Designing a nanobody against a VOC domain-containing protein

The site on this target, a VOC domain-containing protein, presents tryptophan, tyrosine and proline rings spread over strands and loops. The chemical problem is to cover these bulky, fairly rigid shapes closely while leaving the indole NH and phenol OH groups a hydrogen-bond partner, whether protein or water. All structures and outcomes here are computed, so any statement about binding describes a predicted interface that no experiment has tested.

Target sequence: MNLNQITVAVTDVPRAIRFYQQLGLQLIVESLPDYARFCCPDGQASFSLSRAEQVPASQTLIYFECAELDQTVARLQAQGIEFSMLPTDQPWLWREAYLQDPDGNPLCLYHAGENRLNPPWRLN

Starting nanobody (VHH): QLQLVESGGGLVQAGGSMRLSCAASGSITSKMMGWHRQAPGKQRELVAAIIRDFIKYDDSVKGRFTISRDNTKNTVYLQMNSLKVEDTAVYYCARDIQEIAFLTYWGQGTQVTVSS

Computed backbone of the complex, before any changes:
Amino acid sequence: MNLNQITVAVTDVPRAIRFYQQLGLQLIVESLPDYARFCCPDGQASFSLSRAEQVPASQTLIYFECAELDQTVARLQAQGIEFSMLPTDQPWLWREAYLQDPDGNPLCLYHAGENRLNPPWRLN
Amino acid sequence: QLQLVESGGGLVQAGGSMRLSCAASGSITSKMMGWHRQAPGKQRELVAAIIRDFIKYDDSVKGRFTISRDNTKNTVYLQMNSLKVEDTAVYYCARDIQEIAFLTYWGQGTQVTVSS
Repeated sequence: MNLNQITVAVTDVPRAIRFYQQLGLQLIVESLPDYARFCCPDGQASFSLSRAEQVPASQTLIYFECAELDQTVARLQAQGIEFSMLPTDQPWLWREAYLQDPDGNPLCLYHAGENRLNPPWRLN
Repeated sequence: QLQLVESGGGLVQAGGSMRLSCAASGSITSKMMGWHRQAPGKQRELVAAIIRDFIKYDDSVKGRFTISRDNTKNTVYLQMNSLKVEDTAVYYCARDIQEIAFLTYWGQGTQVTVSS
């Protein structure tokens, strides 16, 4: 199996399209006002938006890997995107920044290199 | 509810040594534990982390600081040797169960002051 597609609920699909395009996703399918799908240009994953009347609090955290995390975060801040945590080295050997989409869906932009799949404490 | 209590901080002269302790209210076995520090006007930064047999140090403290753990006492230690004025900070014990930064458990912190 290969996990390569996620759909998130948003209350306003056009607004969410603008946000995820700012993040760097490329819009590939659109059915307004109900649906959009993006590709992630640095890989093979896709990402979709589905209109919902309400977006309840979610504990699901969605991660986007960045080759140049600090540069990406600086660019997004200059465009007015707010981060709840700026790029920070974590004890699990990832570098991470945290934010939310316009509906409060939690997101993490990160860089992990070899430590994404092969941390020193990996179970064999 | 997990609690982390740091102790052992205080005033020390440059070149001196100090040992910090962090007592956890629950098991620390197989958990990622760490020490972070925050100097005035600076971001909190990782100093050392330990999980199982893996240990990571910030480059600024390698060779001077040693992290260790006693799983039977649910306690993590930071031995700080050859202390420098730039090591002055509040030191925080941390526990990371889920590898999600806003879910990290923090102690209240202990002040370490290194005088010249």

Numbering runs sequentially along each chain, with no antibody scheme. At the start, binder M32 in CDR1 rests against target P91, W92 and W121, and framework residue L46 also meets the target's P91. CDR2 covers target P91, L93, P120 and W121, while CDR3 reaches target L61, M85, W92 and Y98. Each mutant is built on and compared with the working design, meaning the best design so far.

The modeled complex suggests that I100→T, in CDR3, loosens binding relative to the starting design. The isoleucine lies against target L61, whereas the threonine hydrogen-bonds to target Y63. Binder R52 and E99 also gain hydrogen bonds with target W121, and binder F102 reaches target L61. These additions apparently do not repay the replacement of a nonpolar group with a hydroxyl beside a leucine, and I100 stays.

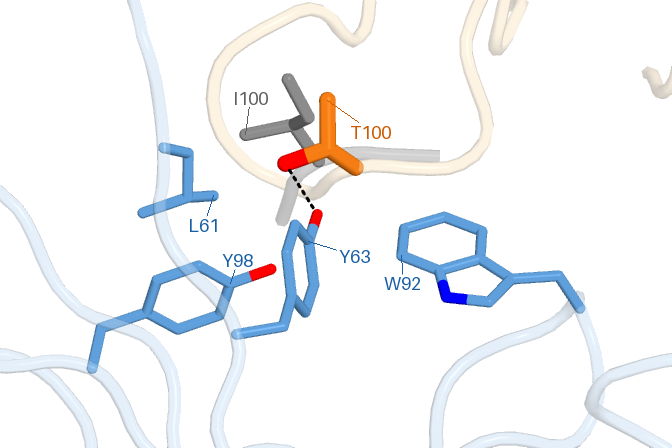
The I100→T mutation, with the old side chain in gray, the new one in orange, and target L61, Y63, W92 and Y98 in blue. Each close-up shows one of several predicted models, with close polar atoms joined by dashes; the description keeps to bonds found in a majority of the models.

What D96→Y does, by prediction, is boost binding. The aspartate at this CDR3 position touches only target W92, while the tyrosine covers target P91 as well. An aromatic ring probably suits these ring surfaces better than a small charged group. Binder Q98 also settles against target W92 and W121, hydrogen-bonding to the latter, although binder A49 leaves target P91. This mutant becomes the working design.

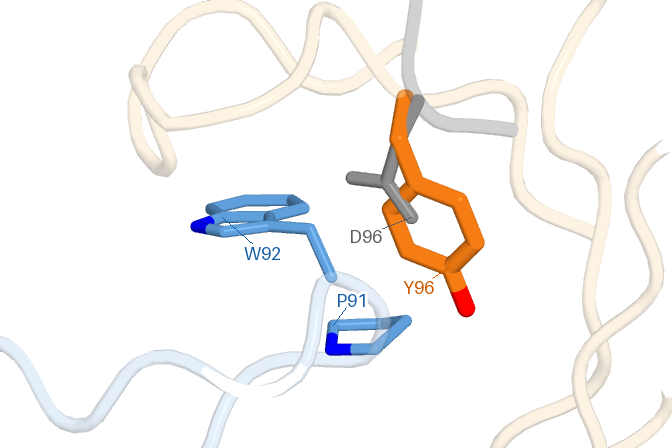
The D96→Y mutation beside target P91 and W92.

With E99→F and A101→F together in CDR3, engagement with the target likely fades. In the working design, binder E99 now lies against target Y63 and W94 and makes backbone hydrogen bonds to target Y63 and Y98. F99 turns to target W92 and W121 instead, and binder Q98 loses its hold on those tryptophans. F101 adds contact with target Q90 but gives up a backbone hydrogen bond to target Y98. The larger rings seem to shift the loop, though their effects cannot be separated, and neither is kept.

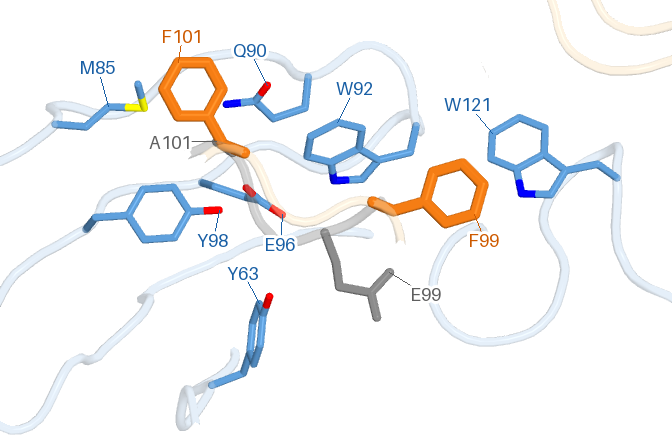
The E99→F and A101→F mutations among target Y63, M85, Q90, W92, Y98 and W121.

For Q98→K with E99→I, the predicted effect on binding is strongly unfavorable. The lysine still touches target W92 but lacks the glutamine's packing and hydrogen bond with target W121. The isoleucine only grazes target L61 and W92, the backbone bonds from position 99 to the target tyrosines disappear, and binder I100 comes off target L61. Lysine cannot accept a hydrogen bond from an indole, which may be part of the cost. The pair is dropped.

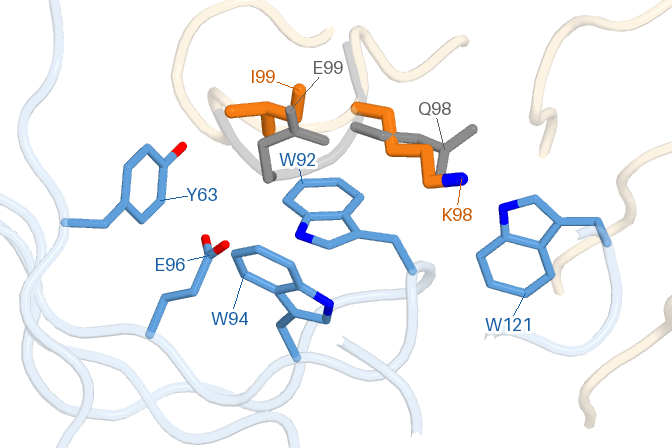
The Q98→K and E99→I mutations with target Y63, W92, W94, E96 and W121.

Checked in silico, M32→V looks like a major downgrade. The CDR1 methionine spans target P91, W92 and W121, and a short, branched valine plausibly cannot reach as far. The mutant's pose is too uncertain to read contacts from, so this explanation is tentative. The working design keeps M32.

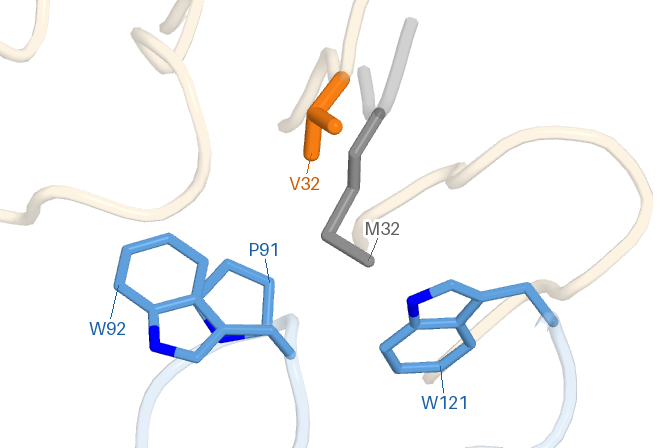
The M32→V mutation near target P91, W92 and W121.

With Q98→E, predicted affinity is about maintained. Glutamate has nearly the shape of glutamine and can likewise accept a hydrogen bond from an indole NH. In the model it repeats both the packing against target W92 and W121 and the bond to that W121. Without a clear gain, the working design stays as it is.

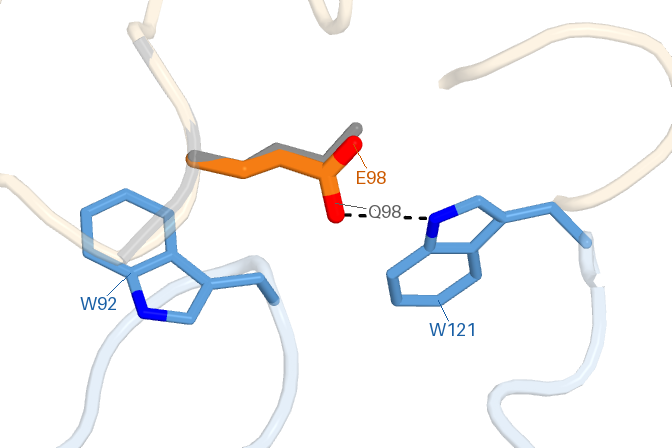
The Q98→E mutation beside target W92 and W121.

The model suggests that F54→V, in CDR2, weakens binding. The phenylalanine stretches across target L93, P120 and W121, but valine reaches only the tryptophan, and binder Q98 also loses its packing there. Being nonpolar is apparently not enough at this position, where the breadth of a ring seems to matter. F54 is retained.

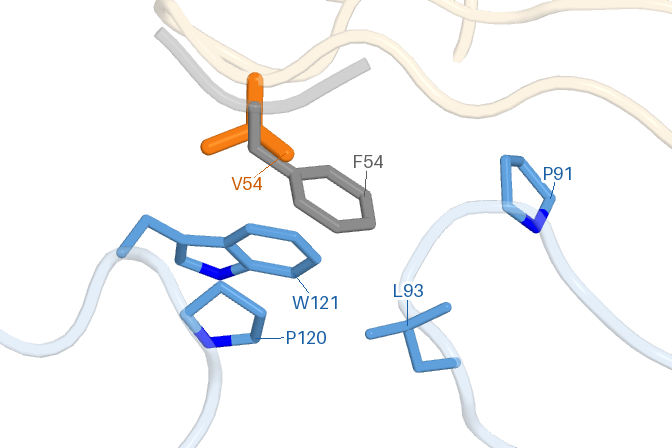
The F54→V mutation with target P91, L93, P120 and W121.

Taken together, Y96→D and E99→P are expected to reduce binding. Returning to aspartate removes the contact between binder position 96 and target P91. The proline preserves the backbone hydrogen bonds to target Y63 and Y98 and the packing on target Y63 and W94, and it adds target W92. Since tyrosine alone is favored over aspartate, the reversal is the likelier cause of the loss. This mutant is set aside.

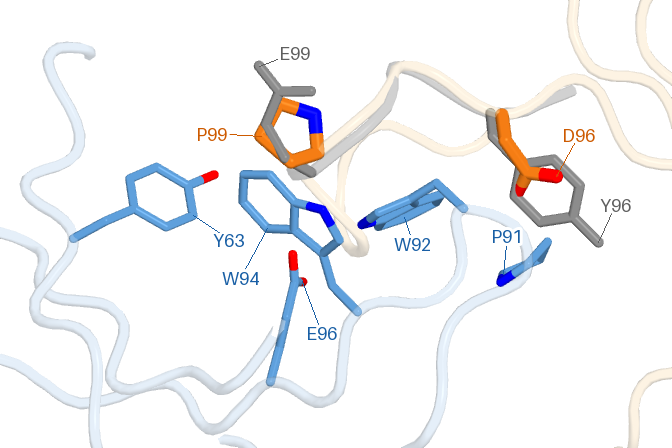
The Y96→D and E99→P mutations among target Y63, P91, W92, W94 and E96.

The mutant carrying E99→P and I100→V likely engages the target more strongly. Proline again keeps the backbone bonds to the target tyrosines and adds target W92 to its packing, while the smaller valine still meets target L61. Proline may steady the loop in a shape that fits the aromatic surface, and valine preserves the branched, nonpolar character of isoleucine. The gain belongs to the pair, and both mutations enter the working design.

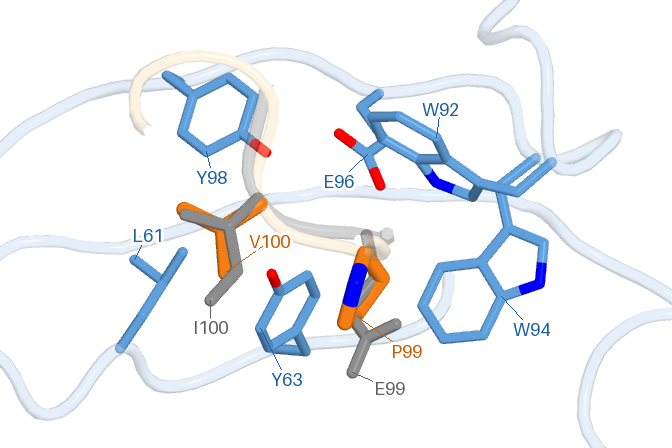
The E99→P and I100→V mutations with target L61, Y63, W92, W94 and Y98.

The computed effect of F54→P is unfavorable for binding. Proline makes no lasting contact with the target, where phenylalanine covers target L93, P120 and W121. Neighboring binder I55 takes up contact with the leucine and the tryptophan, but seems an incomplete substitute for the aromatic ring. The mutation is not carried forward.

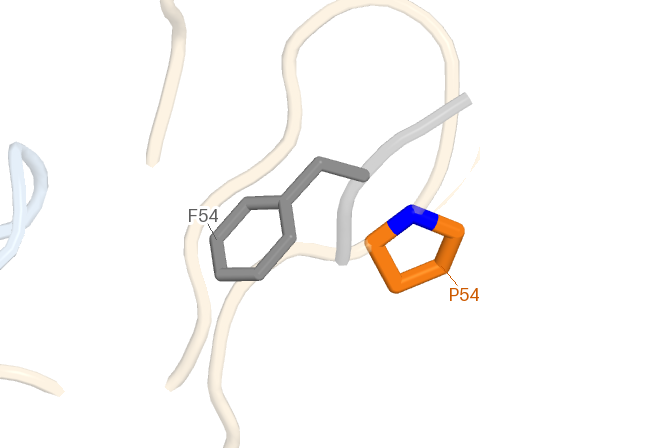
The F54→P mutation, with the old binder laid onto the new pose and no target residue close enough to be drawn.

In silico, M32→V with F54→Y looks like a large step down. The tyrosine touches target L93, P120 and W121 just as phenylalanine does. The valine has no stable contact in place of methionine's with target P91, W92 and W121, although binder A49 regains the target proline. Given the result for M32→V alone, the missing methionine probably accounts for most of the loss. Neither mutation is kept.

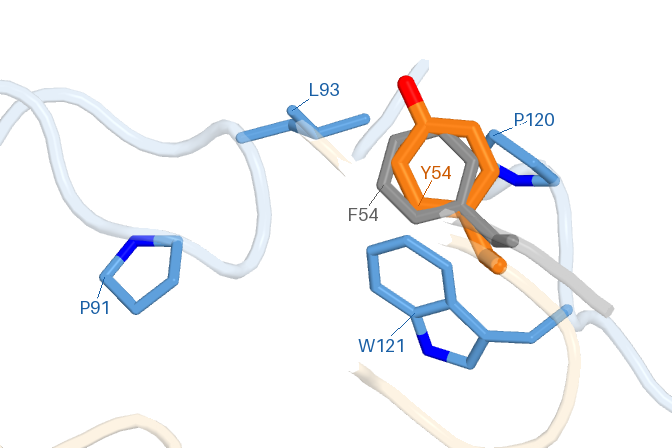
The F54→Y mutation beside target P91, L93, P120 and W121.

With Y96→R, predicted affinity worsens. Arginine still lies along target P91 and W92 and adds a hydrogen bond to target Q90, which binder A101 now touches too. The contacts alone do not explain the decline. One possibility is that a flexible, charged chain covers these rings less well than tyrosine and costs more to take out of water. Binder Y96 stays.

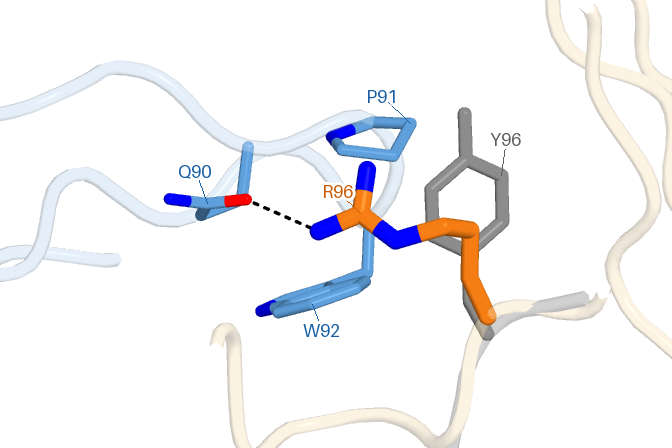
The Y96→R mutation with target Q90, P91 and W92.

The modeled complex suggests that I51→L leaves binding essentially unchanged. Either side chain at this CDR2 position rests against target W121. The contact appears to accept an aliphatic group with little regard for where it branches, and the working design keeps I51.

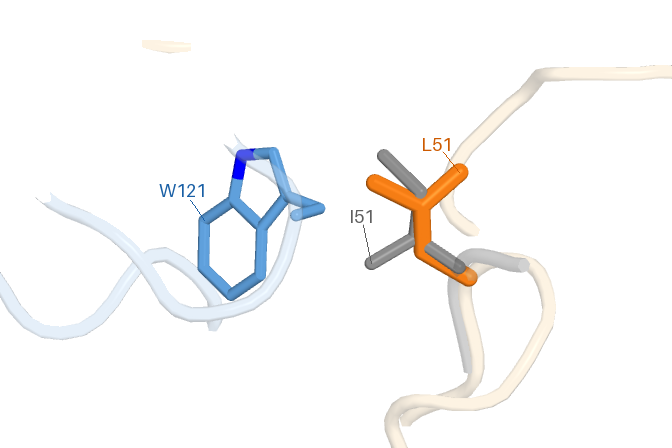
The I51→L mutation next to target W121.

What R52→F and Y96→M do together, in the model, is cut binding sharply. In CDR2, the arginine only brushes target W121 and L123, and phenylalanine sits more fully on the tryptophan. Methionine keeps target P91 but loses the tyrosine's contact with target W92. CDR3 also appears to rearrange: binder Q98 reaches target Y63 and W94 and hydrogen-bonds to target E96, while binder P99 loses its backbone bond to target Y63 and its packing on target Y63 and W92. That shift may explain the loss, but it cannot be assigned to either mutation. Both are dropped.

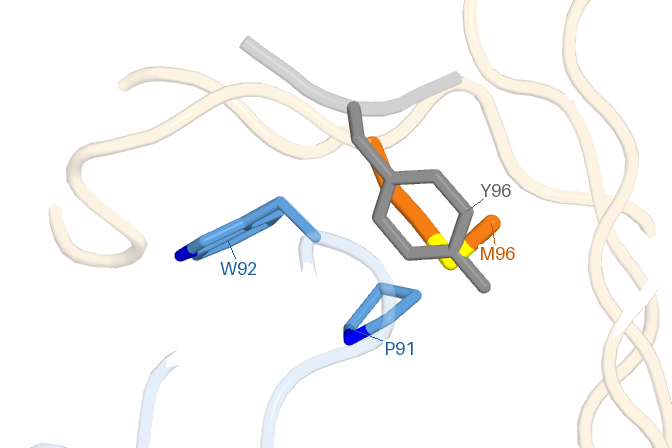
The Y96→M mutation beside target P91 and W92.

Engagement likely falls steeply in the mutant with R52→L and P99→F. Leucine, like the arginine it replaces, hardly reaches target W121. Phenylalanine holds only target W92, without the proline's packing on target Y63 and W94 or its backbone bonds to the target tyrosines. Binder Q98 and A101 also come away from target W92. The ring may crowd its neighbors out of place, though it is not tested alone. The working design is unchanged.

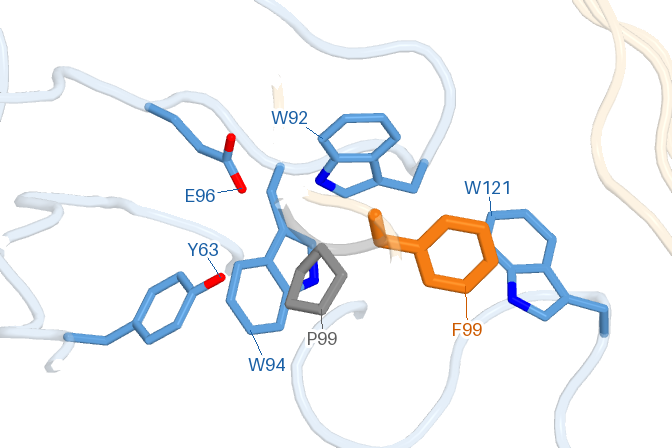
The P99→F mutation among target Y63, W92, W94, E96 and W121.

For Q98→E, now made alongside binder P99 and V100, the predicted effect on binding is favorable. Both glutamine and glutamate pack against target W92 and W121 and hydrogen-bond to the latter, so the contacts do not show why the earlier tie becomes a gain. Perhaps the altered loop holds the carboxylate where it makes a better partner for the indole NH. E98 joins the working design.

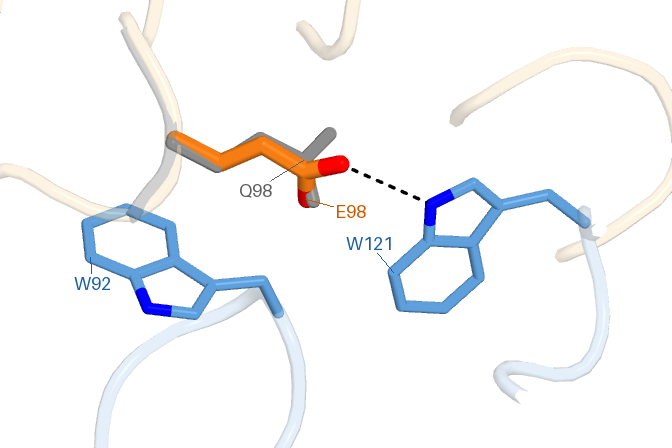
The Q98→E mutation with target W92 and W121.

Checked computationally, K56→L looks like a wash. The CDR2 lysine already touches target L93, presumably through its hydrocarbon stem, and leucine keeps that contact while adding target P91. The extra nonpolar contact brings no clear predicted benefit, so K56 remains.

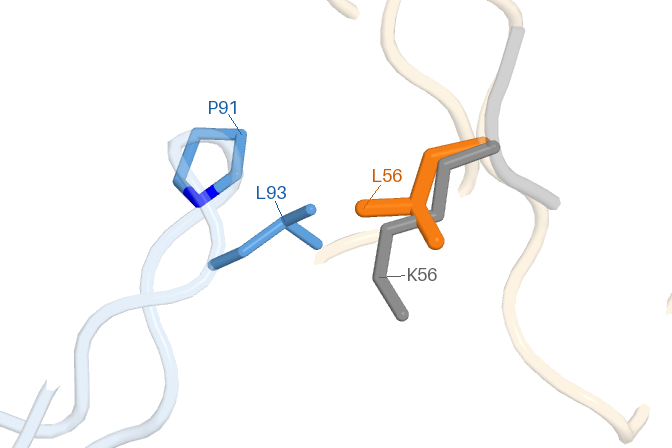
The K56→L mutation near target P91 and L93.

With V100→L, computed affinity worsens greatly. Leucine retains target L61 and extends to target Y63, but binder E98 loses its packing against target W121. Valine and isoleucine both branch at the beta carbon, whereas leucine carries its fork farther out, which may push the loop out of position. The contact changes are modest for so large a loss, leaving this reading uncertain. V100 stays.

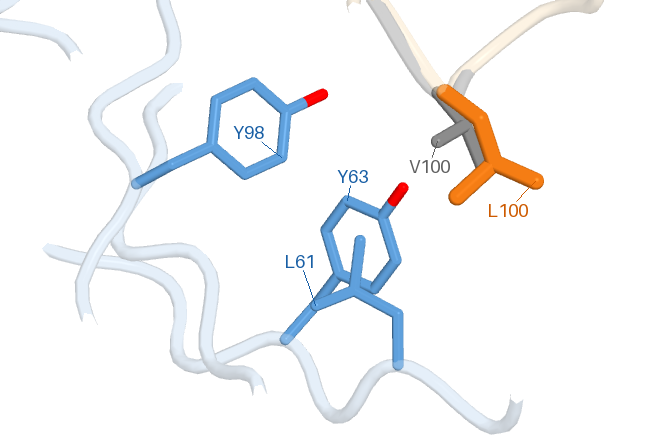
The V100→L mutation with target L61, Y63 and Y98.

The model suggests that I51→V with F54→Y makes little difference to binding. Valine still meets target W121, and tyrosine covers target P120 and W121 while giving up target L93. A smaller aliphatic residue and another aromatic ring seem to be tolerated together in CDR2, but the pair is not adopted.

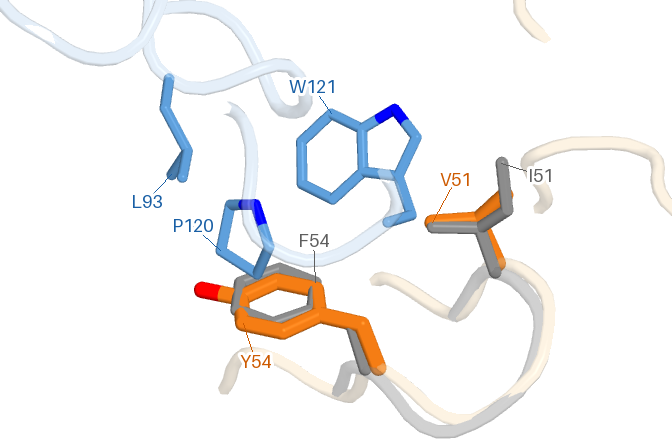
The I51→V and F54→Y mutations beside target L93, P120 and W121.

The best design overall carries D96→Y, Q98→E, E99→P and I100→V, all in CDR3. It is predicted to bind far better than the starting nanobody, and its interface is modeled with confidence.

Final sequence: QLQLVESGGGLVQAGGSMRLSCAASGSITSKMMGWHRQAPGKQRELVAAIIRDFIKYDDSVKGRFTISRDNTKNTVYLQMNSLKVEDTAVYYCARYIEPVAFLTYWGQGTQVTVSS

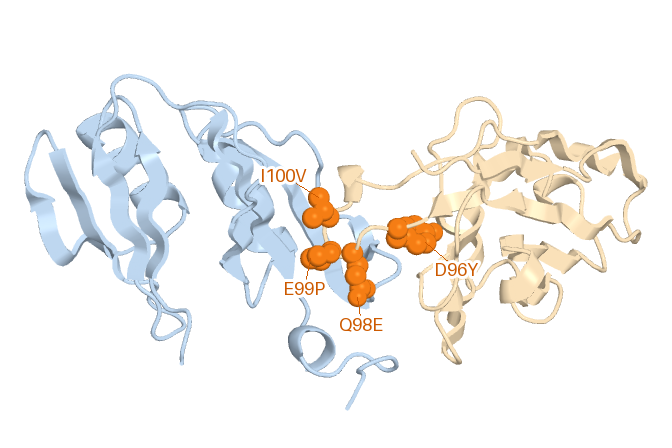
The whole final complex, with the target in pale blue, the binder in pale orange and the side chains that differ from the start as orange spheres.

The predictions favor a binder that surrounds target P91, W92 and W121 with well-fitted side chains. At binder position 32 they favor the long, flexible methionine, and at 96 a tyrosine that covers both target P91 and W92. Binder position 98 suits a hydrogen-bond acceptor for target W121, with glutamate ahead of glutamine only once P99 and V100 are present. Binder position 54 does best with an aromatic ring over target P120 and W121, while positions 51 and 56 tolerate the aliphatic replacements tried.

Along target L61, Y63, W94 and Y98, the predictions favor preserving the shape of CDR3 and the backbone hydrogen bonds made by binder positions 99 and 101. The preferred combination is proline at 99, a nonpolar, beta-branched valine at 100 and the original alanine at 101. They disfavor valine at 32, loss of the aromatic ring at 54, a charged residue at 96, and threonine or leucine at 100. Phenylalanine or isoleucine at 99, lysine at 98, methionine at 96, phenylalanine at 101 and nonpolar replacements of binder R52 are also suspect, although each appears only in paired mutations. On this target, an added contact or hydrogen bond is not enough to improve predicted binding, especially when it displaces those the loop already makes.